The starting design was an antibody Fv set against a bacterial FCP1 homology domain-containing protein, with VH lying along a helix and VL meeting the surface beside it. Everything described here, structures and outcomes alike, came from computer modelling and remains unverified by experiment.

Target sequence: MKNREWHKEKIVSIDFDGVLSQYNGWEGEDITGKPIIGAKDFILRLIESGYKPVVFTTRNPELISSWLNEFGFPDIEVTNTKYPSLVYIDDRCVKFDGDFSKLDSDLKDYDVYWRKKDNRIFDSLKDSKK

Starting design: VH: QVQLVQSGAEVKKPGSSVKVSCKASGYNFKYYFIHWVRQAPGQGLEWMGWILPLNGKPQYNEKFKGRVTITADKSTSTAYMELSSLRSEDTAVYYCARNDKQRMYWGQGTTVTVSS VL: DIQMTQSPSSLSASVGDRVTITCKASQNINLYLAWYQQKPGKAPKSLISSFGTLLSGVPSRFSGSGSGTDFTLTISSLQPEDFATYFCQQKYEPPYTFGQGTKVEIK

The two are predicted to dock like this:
Amino acid sequence: MKNREWHKEKIVSIDFDGVLSQYNGWEGEDITGKPIIGAKDFILRLIESGYKPVVFTTRNPELISSWLNEFGFPDIEVTNTKYPSLVYIDDRCVKFDGDFSKLDSDLKDYDVYWRKKDNRIFDSLKDSKK
Amino acid sequence: QVQLVQSGAEVKKPGSSVKVSCKASGYNFKYYFIHWVRQAPGQGLEWMGWILPLNGKPQYNEKFKGRVTITADKSTSTAYMELSSLRSEDTAVYYCARNDKQRMYWGQGTTVTVSS
Amino acid sequence: DIQMTQSPSSLSASVGDRVTITCKASQNINLYLAWYQQKPGKAPKSLISSFGTLLSGVPSRFSGSGSGTDFTLTISSLQPEDFATYFCQQKYEPPYTFGQGTKVEIK
């Protein structure tokens, strides 16, 4: 890997599933959704504003690059490696502001939008204060 | 070197079917969509549909709904397009194509002539 | 389906002329339009990608511009090898429809 000057690249790391592509839970490595409405235009606005969007995904980068090209996205880098980025955009994340008690609560109340039976996926963490 | 080599010209009767093959080489076949596009004599280009060989799932232009079947065989790196219930207006050159980095790579074309 | 209308359907020009071909979409397709060149008896060849990007190996006299519904392919100084038919294709949503083509004839 060449010496990249990460701080100069103004990278915005963007998840593929559920941010660029429609996602209803994992259906296998070979199953991808259709583009989310507005995703292409958002990527263009990032580029036009001087940022470098990078797709950060667990999927095969060659497949995802091909998918992006076929659905008319700009030519953007796809990686399995977490790059130093200004921000990470992911449909499954919890923003941490330095308060672990709030983080416990956020995890307990966290809902996933594609589960049809029970949108919550976390119980309280085991750290009992009693 | 990317190559898409198509099967030879065909002459068909109305009401019959044609199946055109497209053998791919020089790239990782399963990760790239294969498009099918046709061009009637003296006419423009018409997108018929595509398939991603990795999952074998095609998408079709609704104009051809029920008449077109697109498939891919990963073991032979070959895509197929079958058009049924042929009519004289289906006379055209049929192309397979693959897109990479915004550039389309085209097969040489397969002339299908439908005549009574 | 998104209809793509090219104009003119044909034109004649001299070597060295500036040639302009337009393509109009029936709805807003943002920047998602590609341009192709096709010579008789040959498959189409990509010239301009979506976003107006000139593909590698394509002469710099070709350029693409426009957004929304109105797009232009420009050949800044026509050459004898540019005799061909030119097509636009919208890349916004399937079916990825083409314009009907513009035949460029060299005087």

Residues are numbered sequentially along each chain, not by an antibody numbering scheme. VH Y31 and Y32 hydrogen bonded to target N60 and E62, respectively, at one end of the site. Farther along the helix, VH F33, H35, W50 and N99 surrounded target E70, while VH L54 and N55 reached a target loop at D30. VL lay against target K40, D41 and L44. Each design was built on the best one so far, the template, and compared with it.

The combination of VH N99M, VH Q102Y and VL Y96R appeared inconsequential for predicted binding. In CDR-H3, methionine kept the contact with target E70 and added N69, but tyrosine gave up the glutamine's hydrogen bonds to target N69. The arginine in CDR-L3 bonded to the backbone of target E70. Gains and losses may have cancelled, and the template stayed.

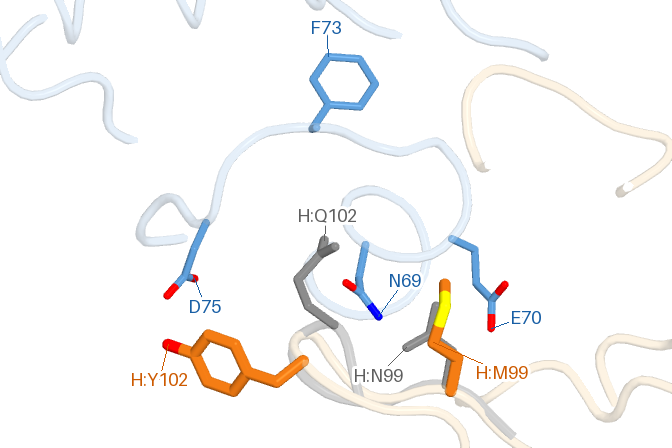
VH N99M and Q102Y near target N69, E70, F73 and D75, with old side chains gray, new ones orange and target residues blue. Dashes in these pictures mark polar contacts in a single prediction; only those that persist from model to model count as bonds in the text.

With VH W50F, L54F and N55K included, the binder was expected to underperform the template. Within CDR-H2, F50 still rested on target E70 and F71, but F54 lost touch with target D30, and K55 no longer hydrogen bonded to that residue's backbone. A looser hold on this loop was a plausible cause, and the mutations were dropped.

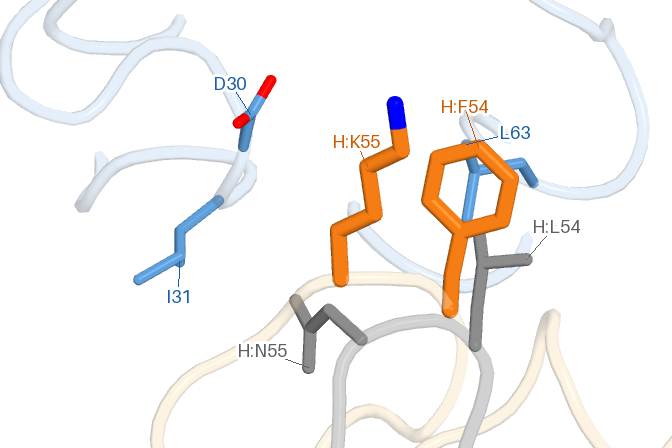
VH N55K and L54F beside target D30, I31 and L63.

VH W50R, compared with the template, was predicted to enhance affinity for the target. The tryptophan had lain against target E70 and F71, whereas arginine formed a salt bridge with E70. A positive charge probably suited this enclosed carboxylate better than an aromatic ring did. The pose also shifted: VH Y31 traded target N60 for a hydrogen bond to E62, VH Y32 met target N69, and VH L52 settled on target S66. This design became the template.

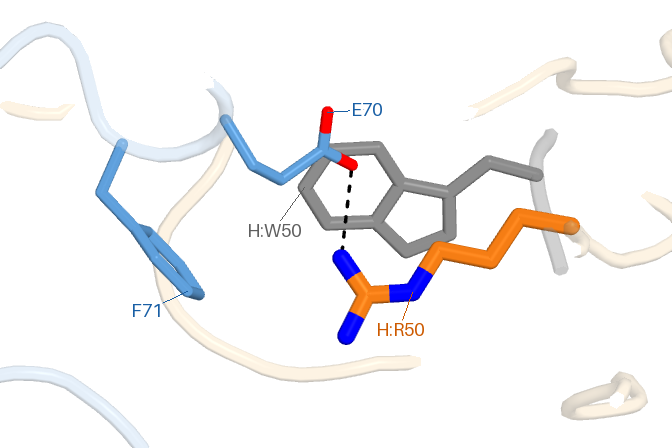
VH W50R with target E70 and F71.

When VH L54I went ahead, the template remained the better binder in the model. Leucine had nestled against target E62 and L63, but isoleucine touched target D30 instead. The pose moved, returning VH Y31 to target N60 and separating VH L52 from target S66. Since the two side chains are isomers, shape rather than hydrophobicity seemed to matter here, and leucine was kept.

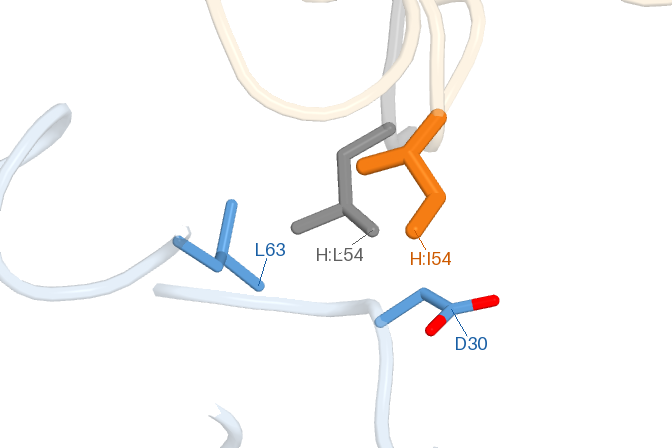
VH L54I with target D30 and L63, the old binder laid onto the new pose.

Once the binder took on VH N55D, VH K57I and VL Y96R, its engagement with the target was likely preserved. VL R96 added a salt bridge and a backbone hydrogen bond to target E70, and VH I57 kept the lysine's contact with target D30. However, VH D55 lost the asparagine's hydrogen bond to target D30 and moved against L63, as like charges might. That loss may have offset the gain at E70, and the template was unchanged.

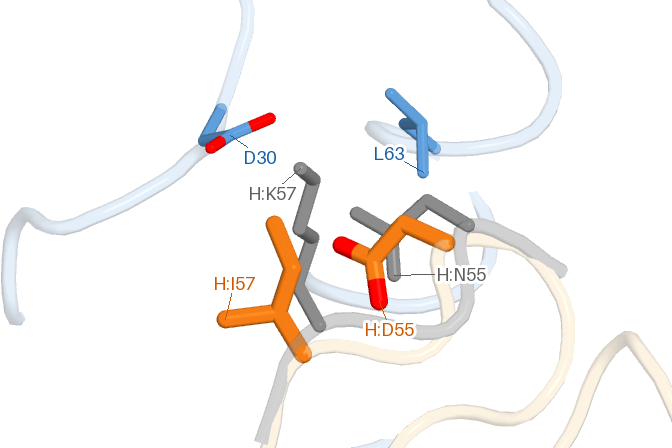
VH N55D and K57I near target D30 and L63.

Together, VH Y31Q, F33R and N55G made the binder much worse at binding the target, according to the prediction. The original residues had held target E62, E70 and D30, respectively, so the mutations disturbed widely separated parts of the interface at once. The model could not place this variant reliably, which left no new contacts to interpret, and it was discarded.

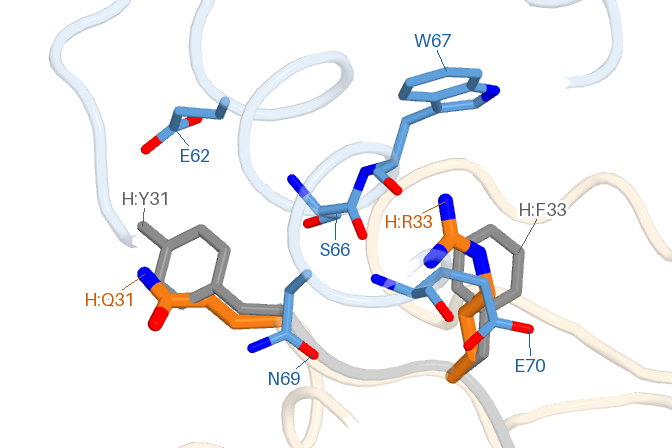
VH F33R and Y31Q with target E62, S66, W67, N69 and E70, the variant laid onto the earlier design's pose.

VL N28G appeared to make little difference to predicted binding. Neither asparagine nor glycine at this CDR-L1 position made lasting contact with the target, so there was presumably little to lose or gain. The template kept its asparagine.

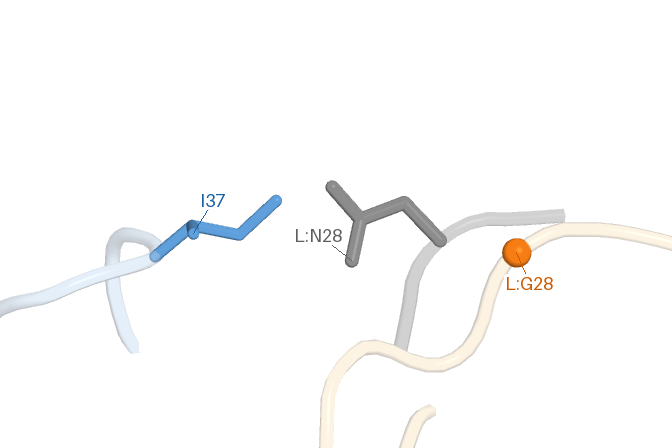
VL N28G and target I37.

As long as VH L52W was present, the binder was expected to fall far short of the template. Leucine had sat against target S66 on the helix, and with tryptophan no dependable binding arrangement emerged. The large ring may not have fitted the space, and it was not adopted.

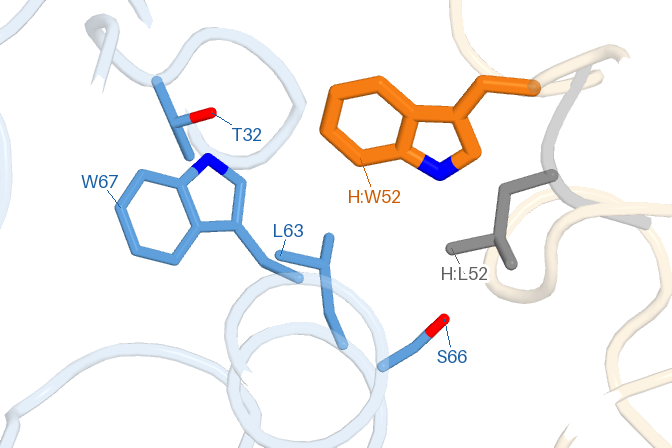
VH L52W among target T32, L63, S66 and W67.

Relative to the template, VH N99H was predicted to reduce affinity sharply. In the template's pose, asparagine hydrogen bonded to both the side chain and the backbone of target E70. Histidine only leaned on target N69, and the pose shifted much as it had with VH L54I. Methionine had been tolerated here, but alongside other mutations and before asparagine had those bonds to lose. The small amide therefore seemed particularly suited to the newer pose, and it stayed.

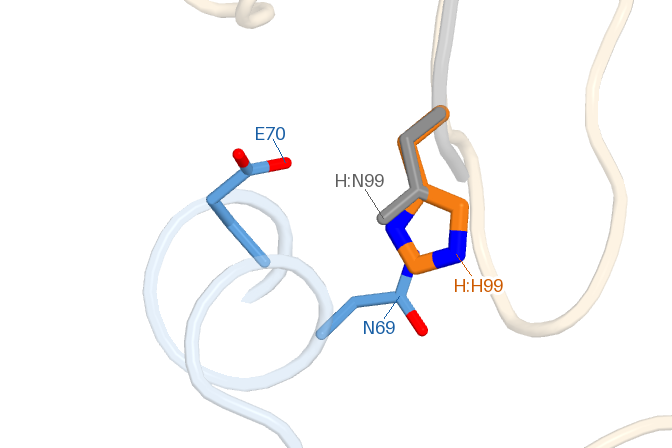
VH N99H with target N69 and E70, the old binder laid onto the new pose.

With VH Y31K, VL F51A and VL Y96R in place, the template was outperformed as a predicted binder. VH K31 kept the backbone hydrogen bond to target S66 and let go of E62, which formed a salt bridge with VH K30 instead. VL A51 gave up the phenylalanine's contact with target K40, while VL R96 joined VH R50 in pairing with target E70. Positive charge likely suited these acidic residues, although VL Y96R had also featured in two designs that changed little, so it could not take sole credit. All three mutations entered the template.

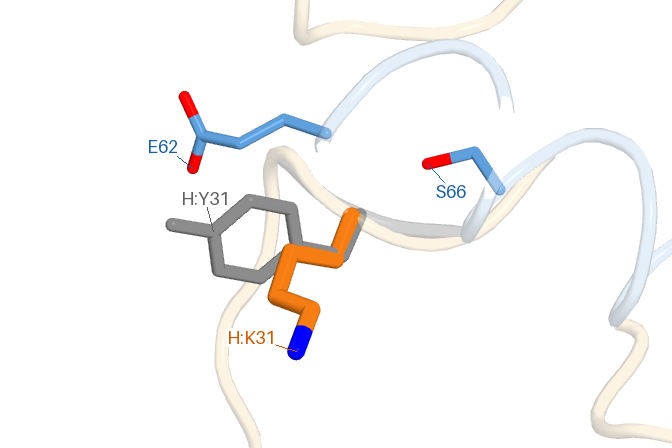
VH Y31K beside target E62 and S66.

When the binder took on VH K57I, VL N30D and VL L31G, its modelled engagement with the target was enhanced. VL D30 stayed against target I37 and gained a hydrogen bond to the backbone of target G38, whose amide could donate to a carboxylate. VH I57 still touched target D30 but forfeited the lysine's salt bridge, and VL position 31 had no persistent contact before or after. The new hydrogen bond was the visible gain, though its share was not isolated. This design became the template.

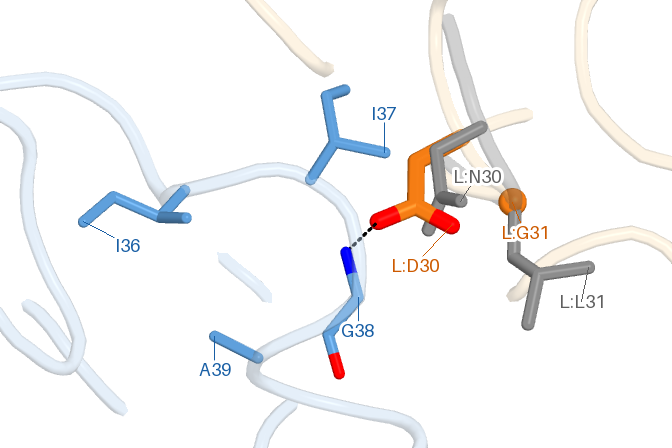
VL N30D and L31G along target I36, I37, G38 and A39.

VH L52D made the binder a far poorer match for the target, by the model's estimate. Aspartate only grazed target L63 and S66, and the damage spread: VH R50 lost its salt bridge to target E70, and VH N55 its hydrogen bond to target D30. Taken with the tryptophan result, this suggested that the position needed a nonpolar side chain of moderate size. Leucine was retained.

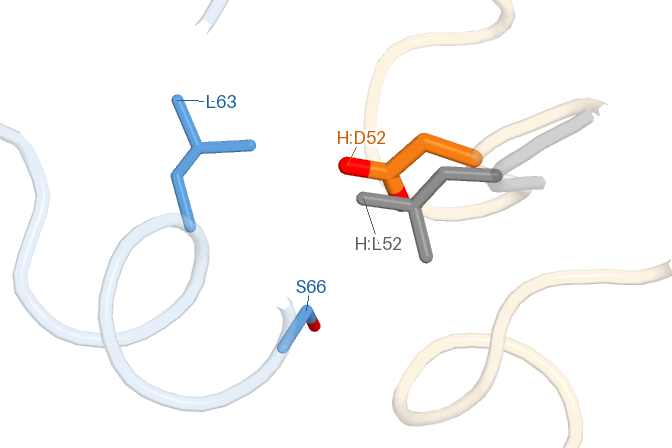
VH L52D facing target L63 and S66.

The set VH F33L, D100E and K101L appeared highly detrimental to predicted binding. L33 still touched target E70, but E100 lost the aspartate's hydrogen bond to target N69. L101 lost the lysine's backbone bonds to target N69, its contact with G72 and its salt bridge with D75. The salt bridge from VH R50 to target E70 also disappeared. The unravelling of this polar network probably explained the decline, and the template stood.

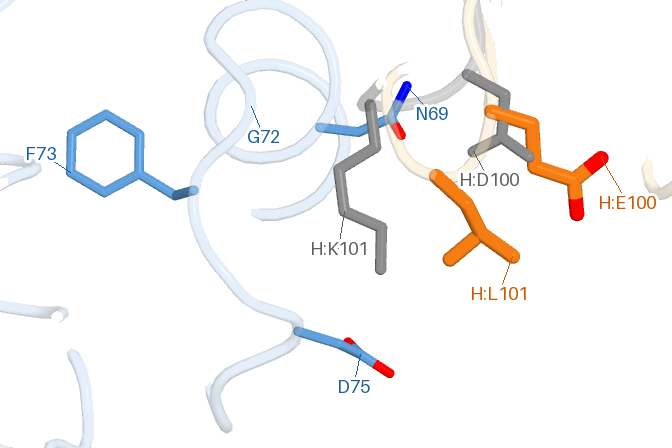
VH K101L and D100E with target N69, G72, F73 and D75.

Carrying VH L54Y, VL N28S and VL D30N, the binder was expected to trail the template. Tyrosine reached target N60 with a hydrogen bond but left L63, and VH K30 lost its salt bridge with target E62. VL S28 made no stable contact, and restoring VL N30 removed the bond to target G38. Either the VH or the VL losses could have been responsible, and none of the mutations was kept.

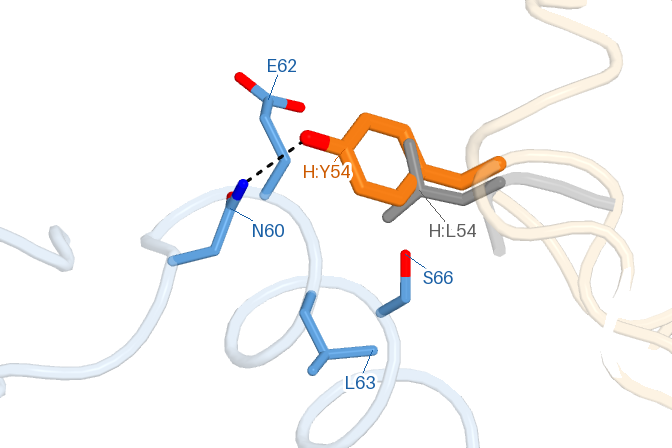
VH L54Y with target N60, E62, L63 and S66.

The best design overall therefore carried VH Y31K, W50R and K57I with VL N30D, L31G, F51A and Y96R. It was predicted to bind far better than the starting design, with a confidently modelled interface.

Final design: VH: QVQLVQSGAEVKKPGSSVKVSCKASGYNFKKYFIHWVRQAPGQGLEWMGRILPLNGIPQYNEKFKGRVTITADKSTSTAYMELSSLRSEDTAVYYCARNDKQRMYWGQGTTVTVSS VL: DIQMTQSPSSLSASVGDRVTITCKASQNIDGYLAWYQQKPGKAPKSLISSAGTLLSGVPSRFSGSGSGTDFTLTISSLQPEDFATYFCQQKYEPPRTFGQGTKVEIK

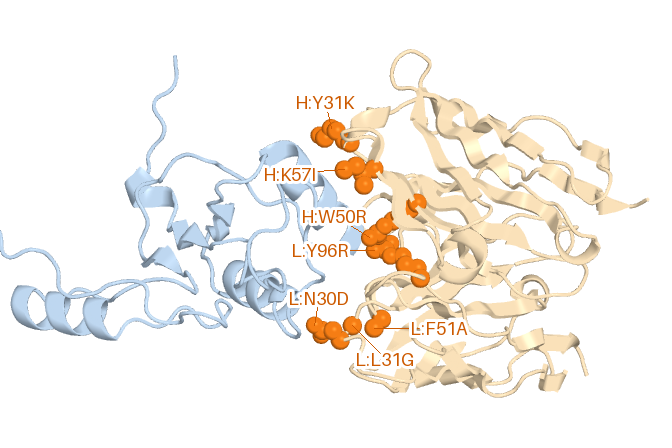
The whole final complex, with the target pale blue, the binder pale orange and side chains that differ from the start as orange spheres.

The predictions favored a binder centred on target E70, with arginines at VH 50 and VL 96, hydrogen bonds from VH H35 and N99, and VH F33 alongside. Of these, only VH R50 was shown to help as a lone mutation. Leucines at VH 52 and 54 suited the helix at target S66 and L63. Around them, the preferred design matched polar partners: VH K30 with target E62, VH N55 with target D30, VH D100 and K101 with target N69 and D75, and VL D30 with the backbone of target G38. The predictions argued against tryptophan or aspartate at VH 52, isoleucine or aromatic rings at VH 54, histidine at VH 99, and combinations that stripped CDR-H3 of its polar contacts.